# Side-chain changes in a minibinder against the acetylase RimI

The target was RimI from Cryptosporangium, an acetylase of ribosomal protein S18.

Target sequence: MKHHDPTAPLPPEYRIRQCRREDLFGVIHVDAMAFAGHDLFPGFFFVQALDICGDGFLIADFHNEIVGYAIAARRQDEVLQGWILSTGVLPDHQRRGIGSNLTAQVELFLARAGVSATVLTVDPENATALRFYQRLGYEQVSRFPDHFGEREDRILMKRRLN

Starting sequence of the 90-residue minibinder: MTREQKLRLLKRMGGFLSIPQGREAMRSDPKSARQFLRFLDAMAEDLPEELAEADSEEERRDVLRAARRVVREHARLRGFLADDVELPDD

A model of the two together, with the target as the first chain:
Amino acid sequence: MKHHDPTAPLPPEYRIRQCRREDLFGVIHVDAMAFAGHDLFPGFFFVQALDICGDGFLIADFHNEIVGYAIAARRQDEVLQGWILSTGVLPDHQRRGIGSNLTAQVELFLARAGVSATVLTVDPENATALRFYQRLGYEQVSRFPDHFGEREDRILMKRRLN
Amino acid sequence: MTREQKLRLLKRMGGFLSIPQGREAMRSDPKSARQFLRFLDAMAEDLPEELAEADSEEERRDVLRAARRVVREHARLRGFLADDVELPDD
């Protein structure tokens, strides 16, 4: 039973679908234009993410333009847990439910693969992302000093998918 | 586009083009490759100002490294898509 499933429908001019190789330029553009705190991922990350994550890599389309993405994968060493590796939405398209719908759809993908909880990390200084995931029902479970690089603290957040 | 967004996009594109799979993704879709060339043209046009406004030696080096990558991939993609244009080797 979902606890914090977003209830706002996706506006009809948007479509969420699986990412294809031809979409990667648009995805990198979204990442580069998105809110500060997305500096972790070099451009080649998205090529590898498509190859590895497959159906867990979704994009949001608006009139044949890539305006958002979400990347999720099932953990290899804890098979009932999944990761949301990255999400992004173009600034001009934010606050329209696109991010929450992308998150809900990757969570649905993970749940269908047998995952019962999702985890992700957020930069403690990224208050917008923290609030976004908290509204979706994610809870902070720990904080990692320097775990993901030089002096880069991370907050681990988790949501049960039941 | 803000100055920060331009620098971030330049860094991301350099990383994307640094591996064969990123280059192949651009080659496999001529429309996307032409759009990418337009972005590269715009970035190259802005580079002198971006270098002059770099706030640290590390930032300056990063912009120069990414700029060299952008110029190199621009030349390669133009050879694929368009006619005779002489471009620098570095």
């Amino acid at each position: 039973m979902k606890h914090h499933d977003p209830t706002a429908p996706l506006p009809p001019e948007y479509r969420i679908r699986q990412c294809r190789r031809e979409d990667l330029f648009g995805v990198i553009h979204v990442d580069a234009m998105a809110f500060a705190g997305h500096d972790l991922f070099p451009g080649f990350f998205f090529v590898q993410a498509l190859d590895i994550c497959g159906d867990g890599f979704l994009i949001a389309d608006f009139h044949n333009e890539i305006v958002g993405y979400a990347i999720a994968a099932r953990r290899q060493d804890e098979v009932l847990q999944g990761w949301i590796l990255s999400t992004g939405v173009l600034p001009d398209h934010q606050r329209r439910g696109i991010g929450s719908n992308l998150t809900a759809q990757v969570e649905l993908f993970l749940a269908r693969a047998g995952v019962s909880a999702t985890v992700l990390t957020v930069d403690p200084e990224n208050a917008t992302a923290l609030r976004f995931y908290q509204r979706l029902g994610y809870e902070q479970v720990s904080r990692f000093p320097d775990h993901f690089g030089e002096r880069e603290d991370r907050i681990l957040m988790k949501r049960r998918l039941n | 586009m803000t100055r920060e967004q331009k620098l971030r996009l330049l860094k991301r594109m350099g990383g994307f083009l640094s591996i064969p799979q990123g280059r192949e993704a651009m080659r496999s879709d001529p429309k996307s490759a032409r759009q990418f060339l337009r972005f590269l043209d715009a970035m190259a046009e802005d580079l002198p100002e971006e270098l002059a406004e770099a706030d640290s030696e590390e930032e300056r080096r990063d912009v120069l490294r990414a700029a060299r990558r952008v110029v190199r991939e621009h030349a390669r993609l133009r050879g694929f898509l368009a006619d005779d244009v002489e471009l620098p080797d570095d």

The site on RimI was largely helical. Target Leu24, Phe25, Ile28, Ala32, Met33, Phe44 and Val47 provided nonpolar surface, with charge supplied by Arg21, Glu22, Asp31 and the loop residue Asp39. The starting binder laid its first helix across this surface and made further contacts from its second and third helices.

All structures and outcomes here were computed, and none was measured in an assay. Each trial changed the binder and compared the result with the working design, meaning the best design up to that point.

## Trial 1: p.Ala25Tyr

Carrying p.Ala25Tyr, the binder was predicted to be impaired in binding relative to the starting design. Binder Ala25, in the second helix, had rested against target Arg21. The tyrosine variant could not be placed reliably on the target, so its contacts were unknown. A large aromatic ring may have needed more room than this position offered. Alanine stayed.

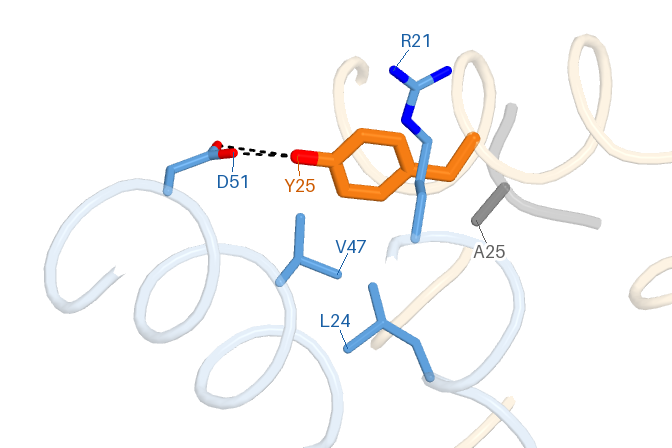
The p.Ala25Tyr change, with the old side chain in gray, the new one in orange, and target Arg21, Leu24, Val47 and Asp51 in blue. Each close-up shows one of several predicted models, with close polar atoms joined by dashes; the text counts only contacts that most of the models share.

## Trial 2: p.Gly15Phe

Versus the working design, the p.Gly15Phe variant was predicted to be the weaker binder. Binder Gly15, in the first helix, had only grazed target Gly43 and Phe44. Phenylalanine might in principle have stacked on that target ring, but no dependable complex emerged. One possibility was that the helix needed a very small residue here to approach the target. The change was dropped.

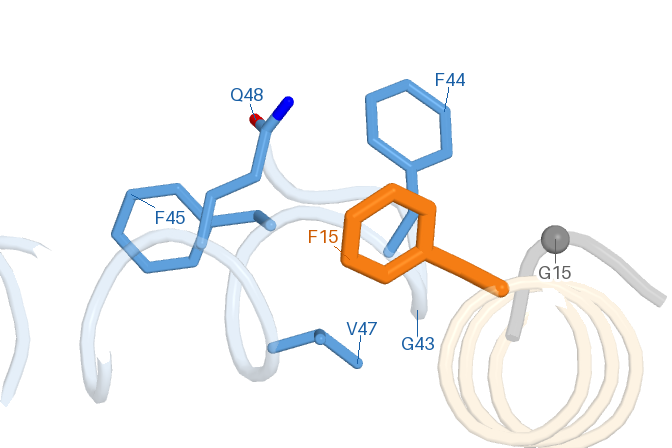
The p.Gly15Phe variant laid onto the earlier design's pose, with target Gly43, Phe44, Phe45, Val47 and Gln48.

## Trial 3: p.Ser18Asn

Weaker binding to the target was computed for p.Ser18Asn. Binder Ser18, at the end of the first helix, had made marginal contact with target Phe44, and the variant's position on the target was uncertain. Asparagine is larger than serine and has different backbone preferences, but so faint a contact did not explain the loss. Serine was retained.

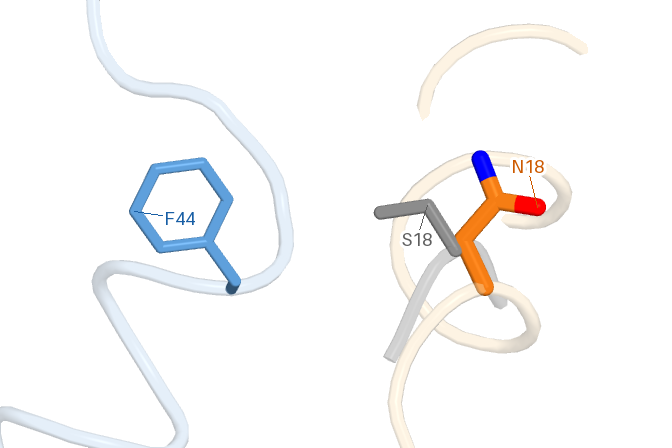
The p.Ser18Asn change beside target Phe44.

## Trial 4: p.Asp29Met

The p.Asp29Met variant was compared with the working design, and its predicted binding was judged worse. Binder Asp29 sat in a loop and just brushed target Glu22. Methionine removed a negative charge near that glutamate, yet the variant had no well-defined binding mode. The loop may have preferred a short polar side chain to a long hydrophobic one. The change was not kept.

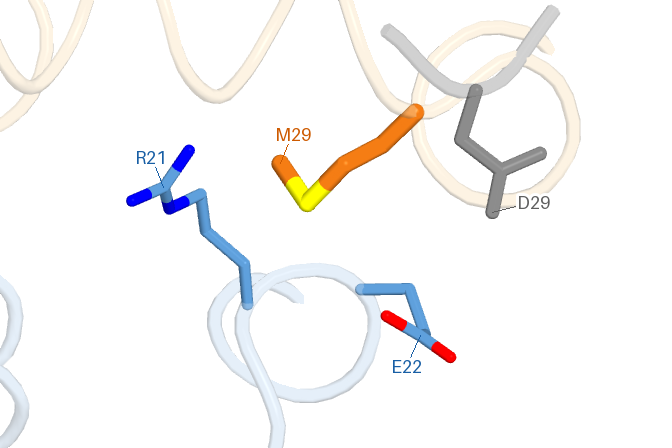
The p.Asp29Met change with target Arg21 and Glu22.

## Trial 5: p.Gln5Trp + p.Arg12Asn

Carrying p.Gln5Trp + p.Arg12Asn, the binder was modelled as binding less well than the working design. Both positions lay in the first helix. Binder Gln5 had packed against target Met33 and hydrogen-bonded to its backbone. Binder Arg12 had formed salt bridges with target Asp31 and Asp39, hydrogen-bonded to the backbone of His38 and Phe41, and lain against Ile28 and Pro42.

The variant gave no trustworthy contacts. Asparagine lacks the reach and charge of arginine, which made loss of that network a plausible cause, but its effect could not be separated from that of the bulky tryptophan. Neither change was adopted.

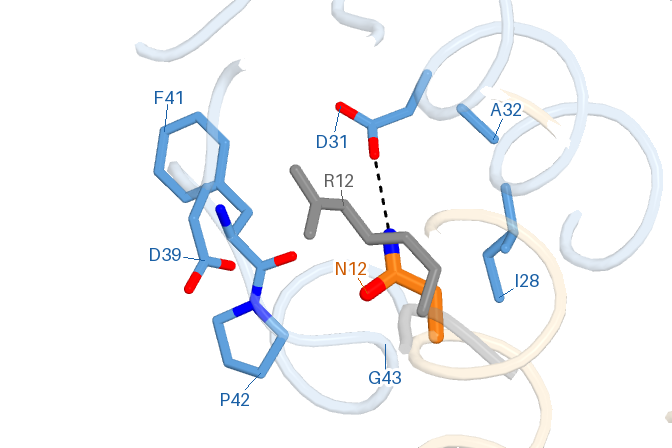
The p.Arg12Asn change with target Ile28, Asp31, Ala32, Asp39, Phe41, Pro42 and Gly43.

## Trial 6: p.Gln5Glu + p.Ala25Gly

Versus the working design, the p.Gln5Glu + p.Ala25Gly variant was expected to bind more weakly. Its placement was too uncertain to show what became of the contacts from binder Gln5 to target Met33 and from binder Ala25 to target Arg21. Glutamate resembles glutamine in shape but lacks the amide that donates hydrogen bonds, while glycine removes a methyl group and tends to loosen helices. Either could have contributed, and both were discarded.

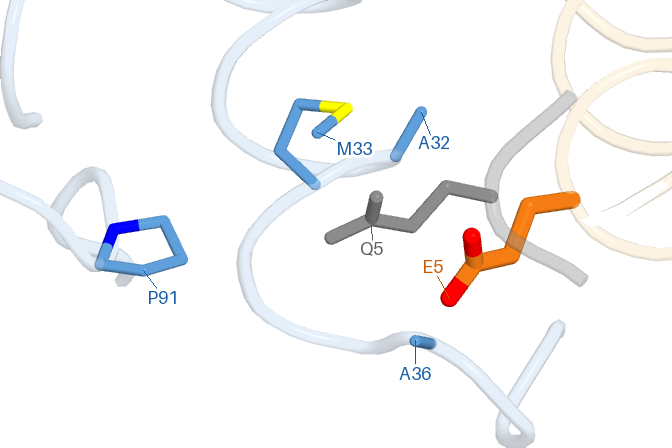
The p.Gln5Glu change with target Ala32, Met33, Ala36 and Pro91.

## Trial 7: p.Glu24Tyr

For p.Glu24Tyr, the computation gave weaker binding to the target. Binder Glu24, in the second helix, had no persistent contact with RimI, and the tyrosine variant did not settle into a reliable complex. The contacts offered no explanation for this result. Glutamate remained.

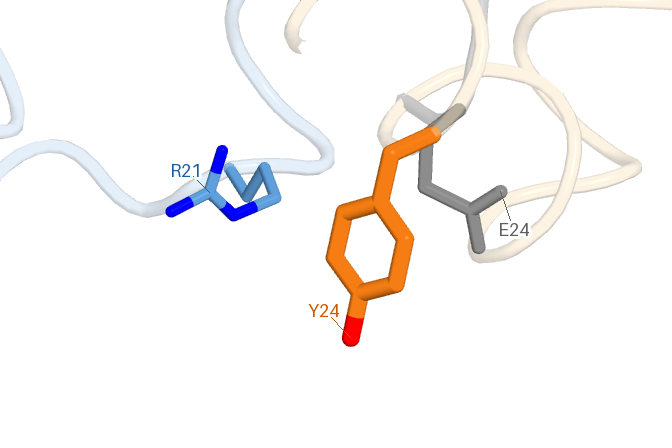
The p.Glu24Tyr change with target Arg21.

## Trial 8: p.Met1Ile + p.Gly15Tyr

The p.Met1Ile + p.Gly15Tyr variant was assessed against the working design, and its modelled binding was worse. Binder Met1, at the amino terminus, had leaned on target Met33, while binder Gly15 lightly touched target Gly43 and Phe44. Neither replacement could be located confidently at the interface. The result was consistent with the poor tolerance of a ring at position 15 in trial 2, although the isoleucine may also have mattered. The starting sequence remained the working design.

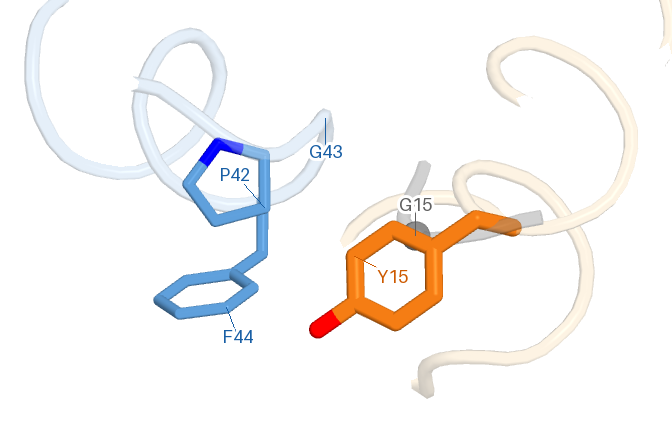
The p.Gly15Tyr change with target Pro42, Gly43 and Phe44.

## Trial 9: p.Phe16Asn

With p.Phe16Asn, the binder was impaired in predicted binding relative to the working design. Binder Phe16 had projected from the first helix into a nonpolar patch formed by target Leu24, Ile28, Gly43 and Val47. The variant had no convincing bound arrangement. A small polar amide probably could not fill the space left by the ring, and would have been costly to bury there. Phenylalanine was kept.

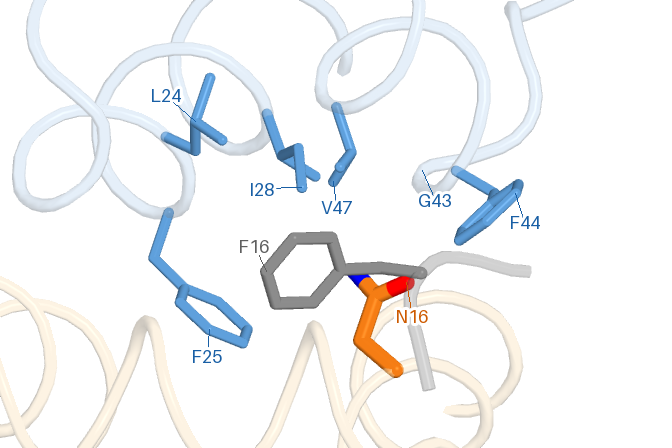
The p.Phe16Asn change with target Leu24, Phe25, Ile28, Gly43, Phe44 and Val47.

## Trial 10: p.Leu9Phe

Versus the working design, the p.Leu9Phe variant was predicted to be by far the stronger binder. Binder Leu9, in the first helix, had contacted target His29 and Ala32. Phenylalanine kept those contacts and also reached target Phe25 and Ile28. The broader ring appeared to cover nonpolar surface along the target helix that leucine had not reached. This variant became the working design.

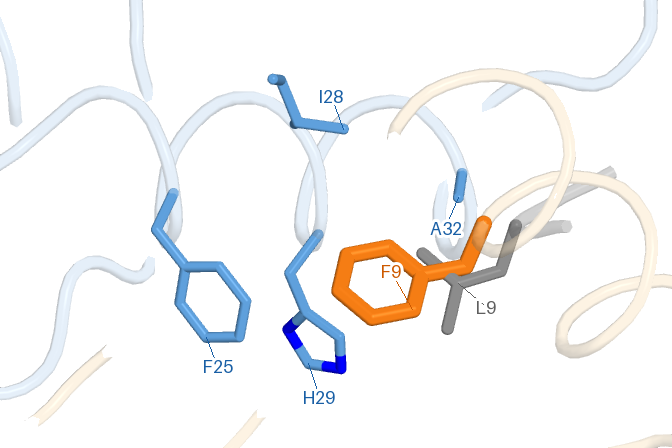
The p.Leu9Phe change with target Phe25, Ile28, His29 and Ala32.

## Trial 11: p.Phe9Gln

Much weaker binding was computed for p.Phe9Gln. Where binder Phe9 had spanned target Phe25, Ile28, His29 and Ala32, glutamine left the binder without a reliable placement. Together with the leucine comparison, this suggested that the position benefited from a broad hydrophobic face, which a flexible polar side chain could not supply. Phe9 stayed.

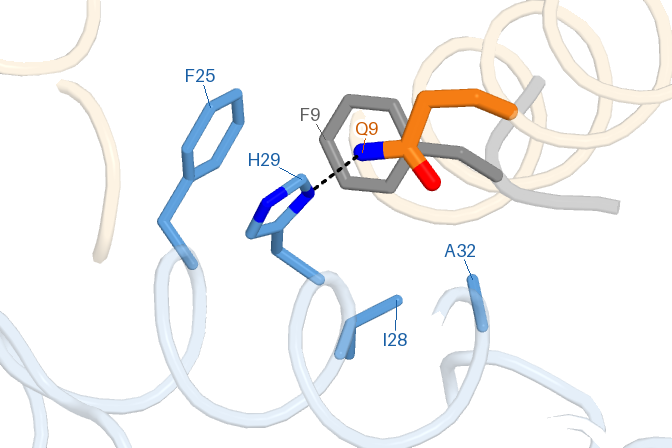
The p.Phe9Gln change with target Phe25, Ile28, His29 and Ala32.

## Trial 12: p.Asp29Asn

The p.Asp29Asn variant was set against the working design, and its predicted binding was judged about equivalent. In the Phe9 design, binder Asp29 lay against target Glu22. Asparagine preserved that contact and added a hydrogen bond to the Glu22 backbone. The extra bond brought no clear benefit, perhaps because it merely replaced one to water. Unlike the earlier methionine, this short polar substitute was tolerated, but the working design kept aspartate.

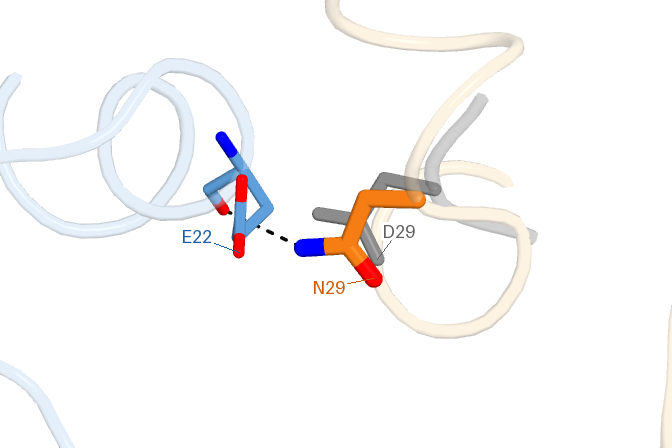
The p.Asp29Asn change beside target Glu22.

## Trial 13: p.Gln21Arg

Carrying p.Gln21Arg, the binder was predicted to be severely impaired in binding relative to the working design. Binder Gln21, in the second helix, had packed against target Val47. Arginine maintained that packing and gained a salt bridge to target Asp51, but also brought its positive charge close to the target's own Arg21. Repulsion between the arginines may have outweighed the new ion pair. The change was rejected.

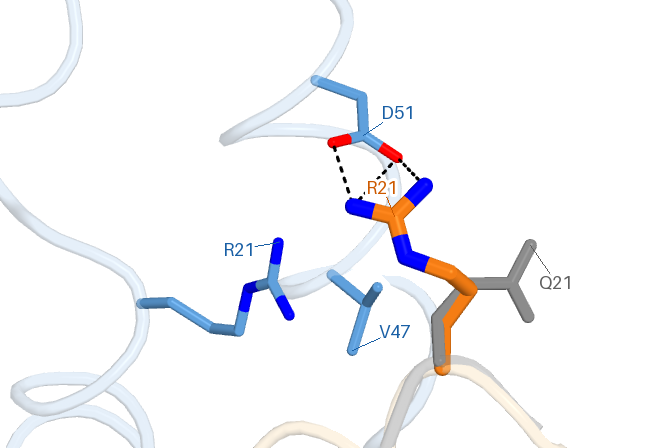
The binder's p.Gln21Arg change with target Arg21, Val47 and Asp51.

## Trial 14: p.Gln5Val

Versus the working design, the p.Gln5Val variant was modelled as a much weaker binder. Valine still touched target Met33 but lost the hydrogen bond that binder Gln5 had made to its backbone. With position 5 changed alone, the result pointed to that bond as important, although valine's poor fit to helices could also have contributed. Glutamine was retained.

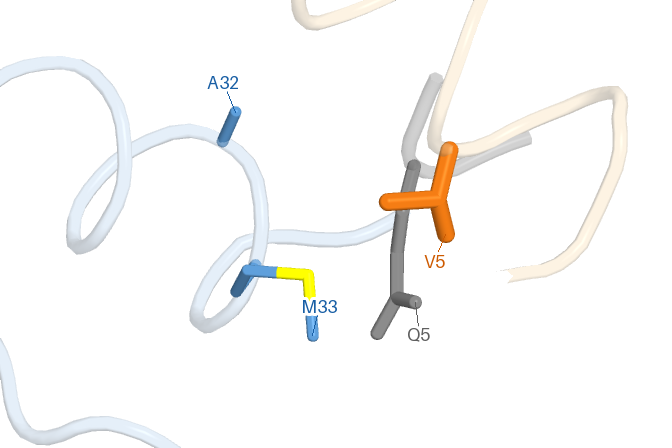
The p.Gln5Val change with target Ala32 and Met33.

## Trial 15: p.Arg8Ala

Tighter binding to the target was computed for p.Arg8Ala. Binder Arg8, in the first helix, had rested on target Ala32 and hydrogen-bonded to its backbone. Alanine gave up the bond and sat against target Ala32 and Ala36.

Neighbouring contacts shifted too. Binder Gln5 reached target Ala36, while binder Arg12 gained packing against target Ala32 and exchanged its backbone hydrogen bond to Phe41 for one to Phe35. The smaller side chain may have let the helix settle more snugly against the target loop. Ala8 joined Phe9 in the working design.

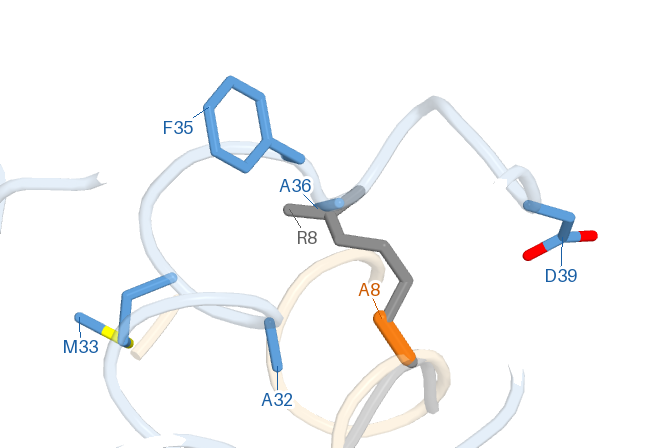
The p.Arg8Ala change with target Ala32, Met33, Phe35, Ala36 and Asp39.

## Trial 16: p.Ala25Val + p.Gln35Lys

The p.Ala25Val + p.Gln35Lys variant was weighed against the working design, and its predicted binding was judged better. Binder Val25 contacted target Arg21, as alanine had. In the third helix, binder Lys35 preserved glutamine's packing against target Phe25 and added a salt bridge to Glu65 on a target strand.

Lysine seemed suited to both roles, having a hydrocarbon stem and a charged tip, while valine may have added useful bulk without being as large as tyrosine. Neither change was tested alone, so the gain could not be assigned to either. Both were carried forward.

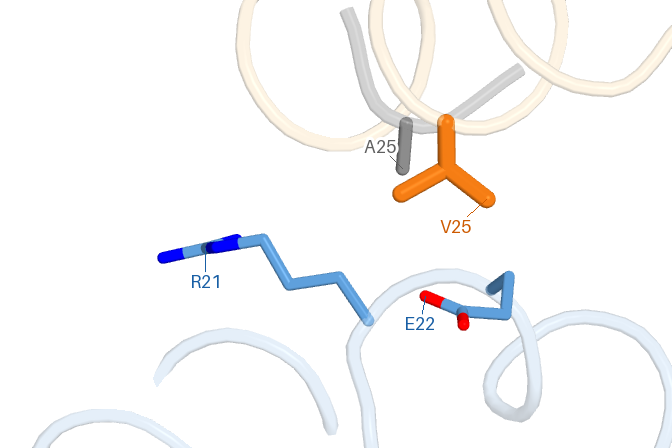
The p.Ala25Val change with target Arg21 and Glu22.

## The resulting design

The best design overall carried p.Arg8Ala + p.Leu9Phe + p.Ala25Val + p.Gln35Lys. Its predicted binding was far better than that of the starting design, and its interface was modelled with confidence.

Final sequence: MTREQKLAFLKRMGGFLSIPQGREVMRSDPKSARKFLRFLDAMAEDLPEELAEADSEEERRDVLRAARRVVREHARLRGFLADDVELPDD

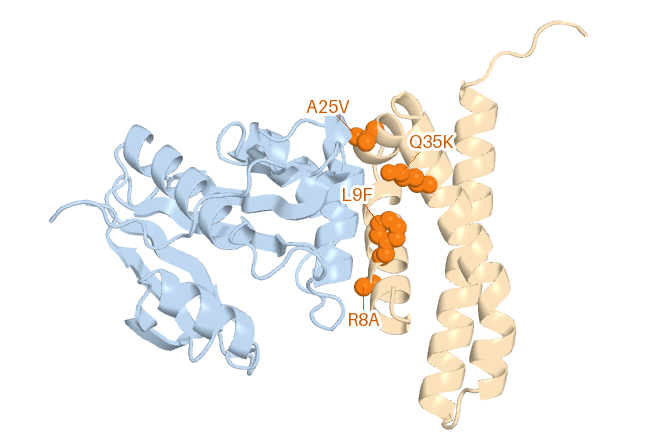
The whole final complex, with the target in pale blue, the binder in pale orange and the side chains that differ from the start as orange spheres.

## What this target wants from a binder

The predictions favored an interface carried by the binder's first helix, with aromatic side chains at positions 9 and 16 covering the nonpolar surface around target Phe25, Ile28 and Val47. Binder Met13, Met26 and Phe36 also gathered around target Phe25, and binder Ile19 met target Phe44 and Val47, though these positions were never varied.

Around that core, the predictions favored glutamine at binder position 5 to bond with the target Met33 backbone, and a small residue at position 8 facing target Ala32 and Ala36. Binder Arg12 appeared worth keeping for its links to target Asp31 and the adjacent loop backbone, although it was never changed alone. In the final complex, binder Lys11 paired with target Asp39. Valine at binder position 25 and lysine at 35, the latter reaching target Glu65, were favored as a pair.

The predictions disfavored polar replacements at binder positions 9 and 16, aromatic rings at 15, 24 and 25, asparagine at 18, methionine at 29, and arginine at 21, where it approached target Arg21. An added hydrogen bond or salt bridge did not by itself ensure better predicted binding, which seemed to depend as much on close packing and on the neighbouring charges.